# Swap by swap: a minibinder for a phospholipid transport protein

The target is the phospholipid transport system transporter-binding protein from Gammaproteobacteria.

Target sequence: MSSLELVGGVMRLAGELDHATVGSLRQQAARLLRAESARDVIVDCSGVTRSNSAGLALLLAILRDGAVLDKTISISHLPAEMQQMARVCELAAILQPAS

Starting binder: SEERERALAYIIYKQLSPFLDVLLSQPPPNFDEFLEFLMKNLKKEIKKLKKRDLSEEEFEKEFEEALERIAERFEKENQ

Predicted structure:
Amino acid sequence: MSSLELVGGVMRLAGELDHATVGSLRQQAARLLRAESARDVIVDCSGVTRSNSAGLALLLAILRDGAVLDKTISISHLPAEMQQMARVCELAAILQPAS
Amino acid sequence: SEERERALAYIIYKQLSPFLDVLLSQPPPNFDEFLEFLMKNLKKEIKKLKKRDLSEEEFEKEFEEALERIAERFEKENQ
């Protein structure tokens, strides 16, 4: 079970991120970003209950979608599993900017 | 070295993100298995490349080749 919404520049990602959900979520995220007027968007992951490398792939794709639209995407409440994966693949600076 | 860490992260992201974009647009039935194989092998390759005193341009070239080798190896082992 997963969901995605974008309100007031905050994209709220929730539920399980796996092979069954990430393709649809990526398409939905792209549509929401195109309609969003804010240039700075926060992807809030506090509602993510389960994730794996598919979740990491999704977040990287959302970052790319934002860059194509000349938007700045930041990520908040990145789940611990994804933090560890980002670290071992040397992607922490991309996914956990701004300290 | 923090500036270098960011530069390497950007190179990895730049090369990896279009590859993942294609994968996410048409996820295969063994999508999770492929992603786990990819991440495991990328960890190993990145560790190897970091031990070499490579320029950013050399790192980018070597990383691109490593990514291609990982994808080819997965296809060979699962086909």

All structures and binding outcomes here are computer predictions, not measurements.

## Design 1

Q: Consider E5Q+D32F+K50Y in the starting binder, our first template. Does it raise, lower or preserve binding?

A: It lowers predicted binding sharply, leaving no reliable bound structure. In the template, D32 hydrogen-bonds to target H19, K50 forms a salt bridge with target E90, and E5 sits near E90's like charge. Losing two favorable polar contacts may outweigh any relief from repulsion.

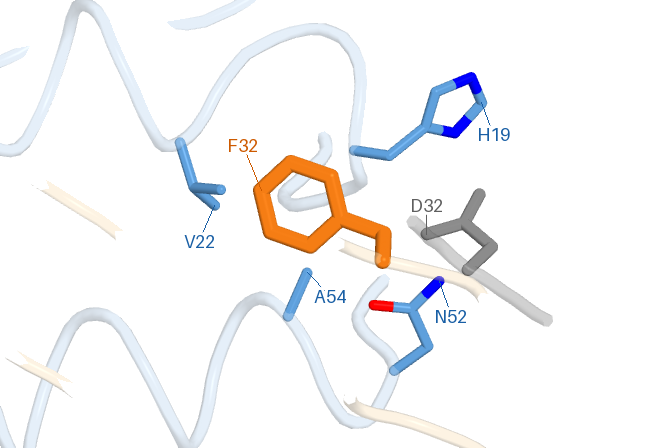
D32F beside target H19, V22, N52 and A54, with the old side chain gray, the new one orange and target residues blue. Dashes in these pictures mark polar contacts in a single prediction; a bond that most other predictions lack is treated as absent in the text.

## Design 2

Q: Could Y13F+L24G+K43M boost binding?

A: No, it likely reduces it. The template's Y13 rests on target L60, L63 and I94, its L24 on V22 and A57, and its K43 on V88. Glycine removes a hydrophobic side chain and may destabilize helix 1, but with three swaps and an uncertain pose, the cause stays open.

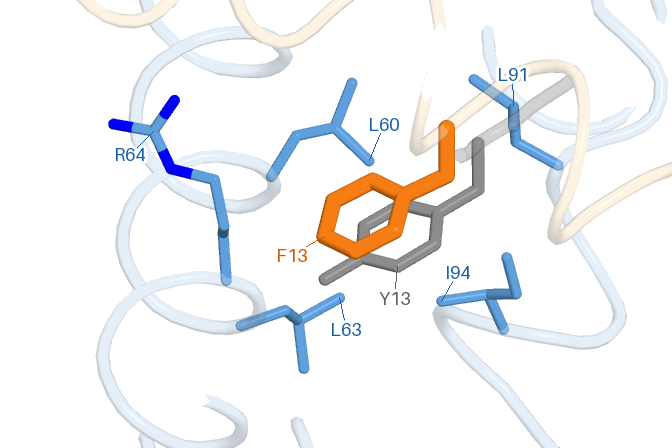
Y13F among target L60, L63, R64, L91 and I94.

## Design 3

Q: A basic question: what does D21Q do to affinity?

A: It reduces predicted affinity. Binder D21 forms salt bridges with target R26 and R64. The variant cannot be placed confidently, plausibly because neutral glutamine cannot balance those positive charges.

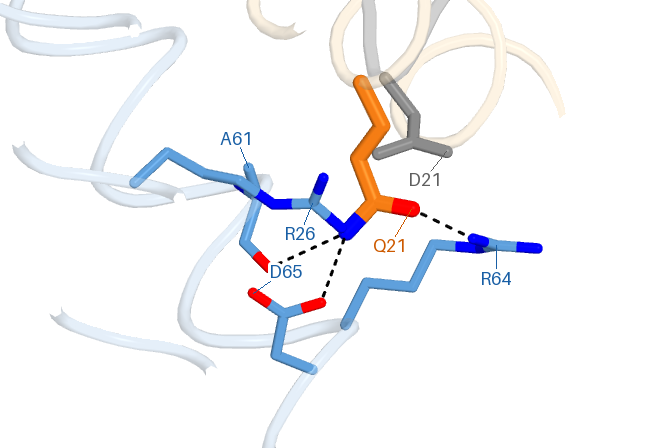
D21Q near target R26, A61, R64 and D65.

## Design 4

Q: Could I46Y cost the binder some of its grip?

A: Yes, the modelled grip loosens greatly, and no dependable pose emerges. I46, on binder helix 2, lies against target C89 and E90, where a tyrosine ring may be too bulky.

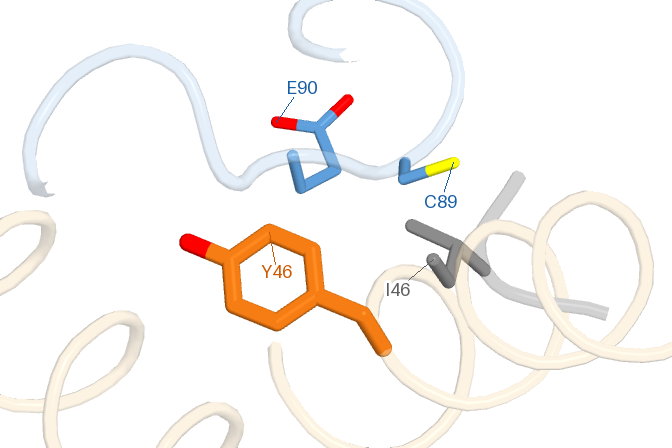
I46Y beside target C89 and E90.

## Design 5

Q: What is the net effect of giving the template D32S?

A: A net gain in predicted binding, making this the new template. Serine still touches target H19 but loses aspartate's hydrogen bond to it. Elsewhere, binder S17 meets target R64, while binder S25 and the D21 backbone hydrogen-bond to target R26. The smaller residue may let the whole binder settle differently.

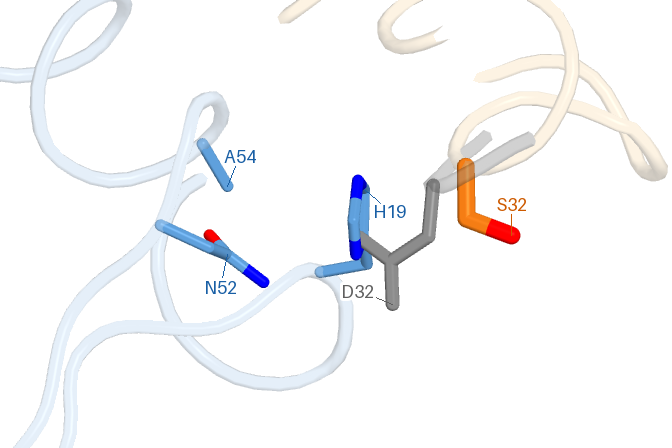
D32S beside target H19, N52 and A54.

## Design 6

Q: Consider S17V. Does binding rise, fall or hold?

A: Predicted binding falls steeply. On helix 1, valine keeps serine's contact with target R64 and adds L60, and binder S32 gains a hydrogen bond to target H19. However, binder D21 loses its backbone hydrogen bond to target R26 and its packing against R64. The branched side chain may nudge its neighbors out of place.

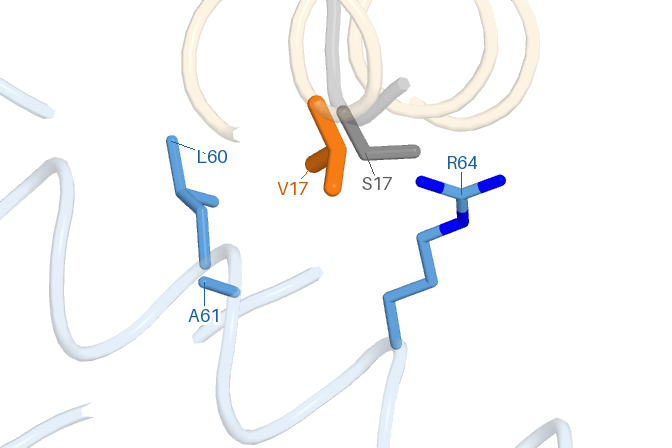
S17V near target L60, A61 and R64.

## Design 7

Q: Could Y13F+I46M strengthen binding?

A: No, it is predicted to weaken it greatly. Binder F13 keeps tyrosine's hydrophobic contacts but cannot hydrogen-bond to the backbone of target R64. M46 loses isoleucine's contact with target C89, and binder D21's backbone bond to target R26 disappears. Either swap, or both, could be responsible.

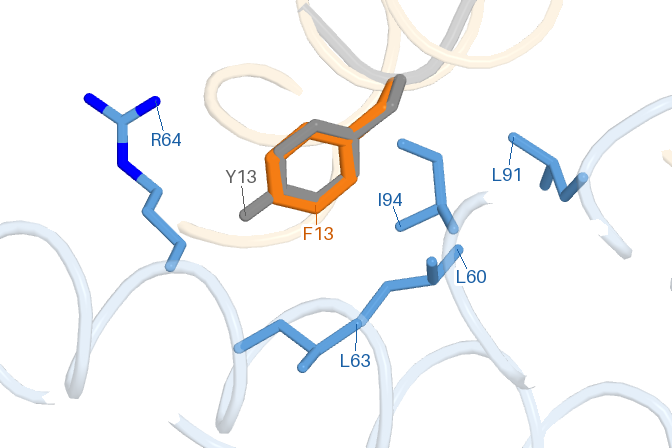
Y13F with target L60, L63, R64, L91 and I94.

## Design 8

Q: What does D21E do to affinity?

A: It reduces computed affinity. Glutamate forms salt bridges with both target R26 and R64, whereas this template's aspartate bridges only R26, but the backbone hydrogen bond to R26 is lost. Side-chain length seems to matter alongside charge.

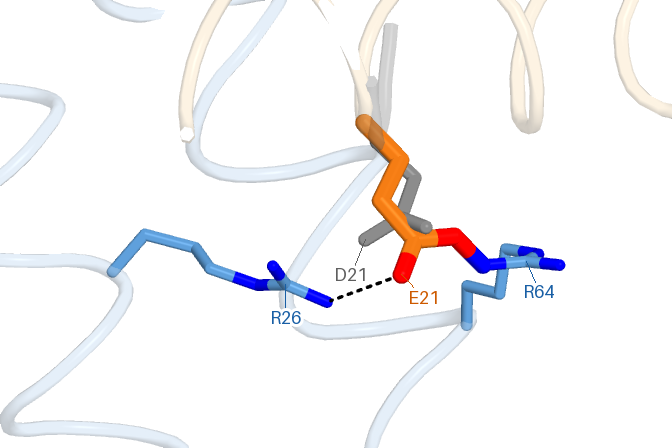
D21E with target R26 and R64.

## Design 9

Q: Could Y13F+L20R loosen the binder's grip?

A: Yes, the predicted grip is far looser, with no trustworthy pose. Besides removing Y13's hydroxyl, this design puts a charge where binder L20 sits against target A57 and L60. Burying arginine on that nonpolar surface is probably costly, though its effect is not isolated.

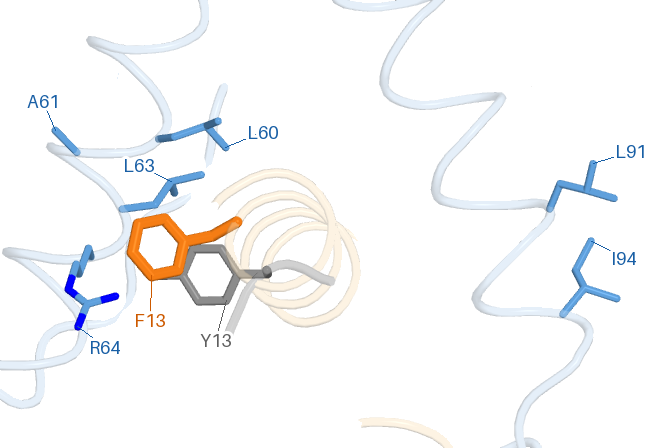
Y13F near target L60, A61, L63, R64 and I94.

## Design 10

Q: What is the net effect of adding S17H to the template?

A: A net loss in predicted binding. Histidine touches target R64, as serine does, but binder D21 loses its packing there and its backbone bond to target R26. Valine causes the same losses, suggesting that position 17 has little spare room.

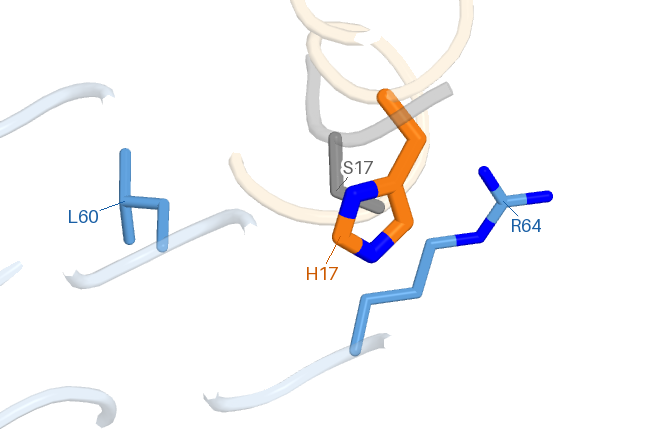
S17H beside target L60 and R64.

## Design 11

Q: Consider R6Y+Y13E+L20W. Does it raise, lower or preserve binding?

A: It lowers predicted binding drastically, and the binder's placement becomes uncertain. The template's R6 touches target A93, while its Y13 and L20 cover the nonpolar surface around target L60. Charged glutamate and oversized tryptophan are both plausible misfits there.

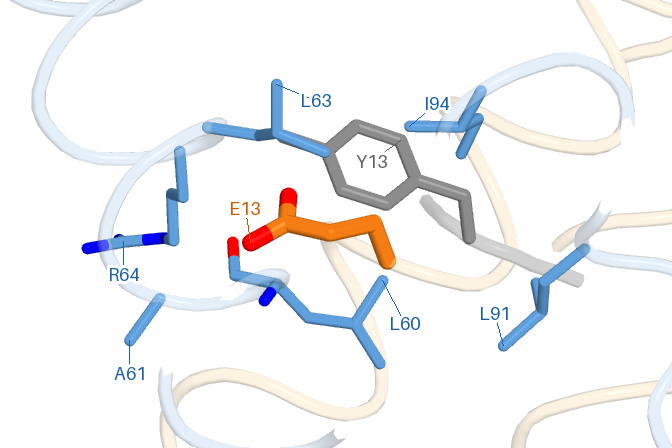
Y13E among target L60, L63, R64, L91 and I94.

## Design 12

Q: Could Y10Q boost binding?

A: Yes, it is predicted to, and this design becomes the template. Glutamine on helix 1 leans on target I94 just as tyrosine does, so the ring appears dispensable. The contacts do not explain the gain.

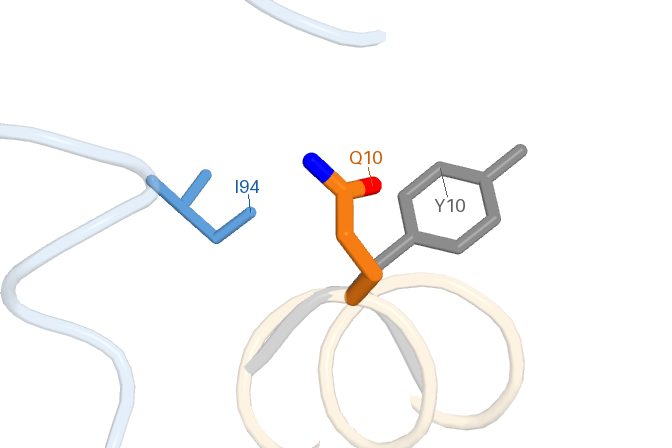
Y10Q beside target I94.

## Design 13

Q: Simply put, what does A9S+P18A+E36D do to affinity?

A: It reduces expected affinity. Binder S9 stays on target I94 and adds a hydrogen bond to the E90 backbone. Binder position 18 still only grazes target R64, and position 36 still hydrogen-bonds to target S53. Binder L16 and M39 gain packing, while F31 leaves target V22. These mixed changes offer no clear explanation.

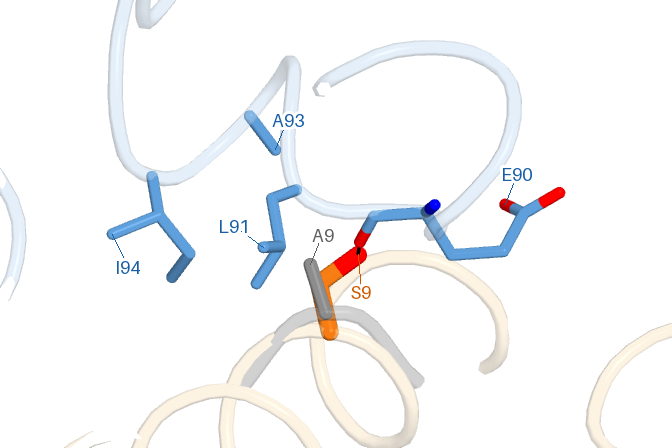
A9S near target E90, L91, A93 and I94.

## Design 14

Q: Could Y13F+P18A+K48E cost the binder some grip?

A: No, the modelled grip tightens, and all three swaps enter the template. F13 gives up the hydrogen bond to target R64's backbone but packs against L63 and R64 as well as L60 and I94. Binder L16 and S17 replace L20 on target L60, and binder S25 loses its bond to target R26.

Binder A18 remains peripheral and position 48 makes no lasting target contact, though replacing proline may steady helix 1. Y13F and P18A both appear in earlier losses, so context seems to matter.

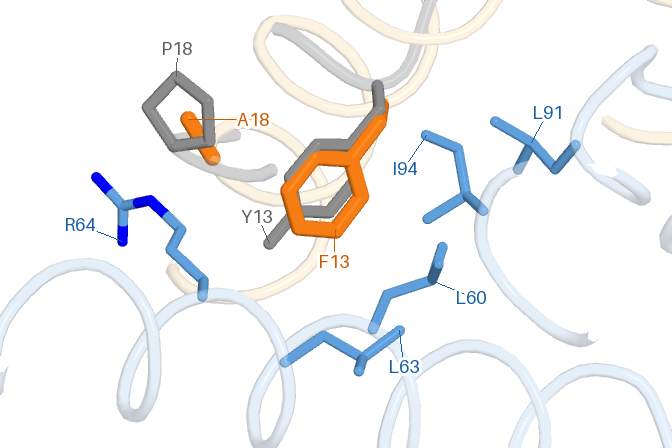
Y13F+P18A with target L60, L63, R64, L91 and I94.

## Design 15

Q: What is the net effect when the template takes on L35A+E36D?

A: A net gain in computed binding, so both swaps carry forward. A35 keeps leucine's contact with target S53 but releases A54. D36 hydrogen-bonds to S53's side chain and backbone, where this template's E36 has no stable contact. Binder F31 shifts from target H19 onto V22, A54 and A57. The two shorter side chains may let helix 2 sit more snugly.

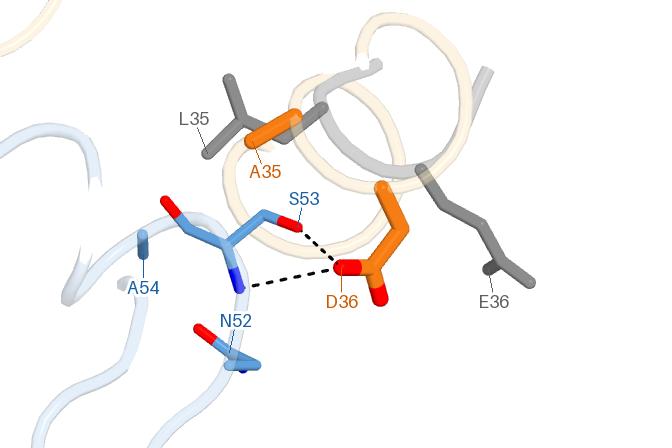
L35A+E36D beside target N52, S53 and A54.

## Design 16

Q: Consider A9S+M39V+K44D. Does binding rise, fall or hold?

A: Predicted binding rises, and the swaps are kept. Binder S9 again adds a hydrogen bond to target E90's backbone. V39 keeps methionine's contact with target C89 and trades L56 for M85 and V88. Binder position 44 has no consistent target contact before or after. Both the new bond and the repacking may help, but neither is tested alone.

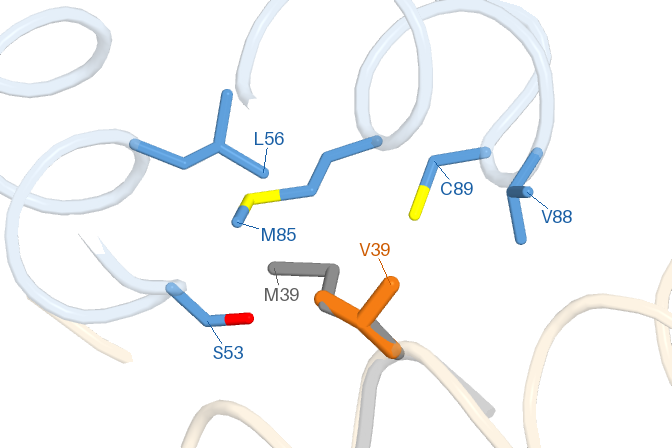
M39V among target S53, L56, M85, V88 and C89.

## What this target wants

Design 16 is the best overall, with far better predicted binding than the start and a confidently modelled interface.

Final binder: SEERERALSQIIFKQLSAFLDVLLSQPPPNFSEFADFLVKNLKDEIKELKKRDLSEEEFEKEFEEALERIAERFEKENQ

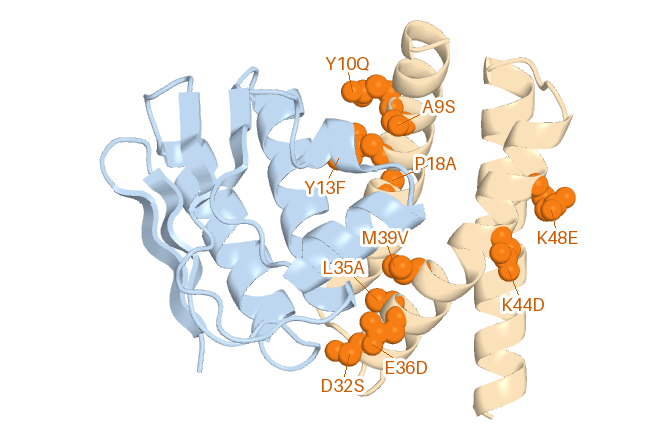
The final complex, with the target pale blue, the binder pale orange and side chains that differ from the start as orange spheres.

The predictions favor a hydrophobic face spread over two binder helices. On helix 1, I12, F13, L16, L20 and L24 cover target V22, A57, L60, L63, L91 and I94. On helix 2, F31 meets target V22, A54 and A57, while branched V39 and I46 cover the region around target C89.

Around that face, they favor mostly compact polar side chains: binder D21 for target R26 and R64, S32 for target H19 and N52, D36 for target S53, and S9 for target E90's backbone. Binder K50 supplies a positive partner for E90, and binder positions 17 and 35 are small. S9, F13, A35, D36 and V39 all arrive with other swaps, so they are supported only in combination.

The predictions disfavor enlarging binder S17, neutralizing or lengthening D21, and putting tyrosine at position 46. Less directly, combined swaps warn against charge at 13 or 20, bulky rings at 20, 32 or 50, and glycine at 24. An added contact is no guarantee of improvement, so judge each swap by what happens to its neighbors too.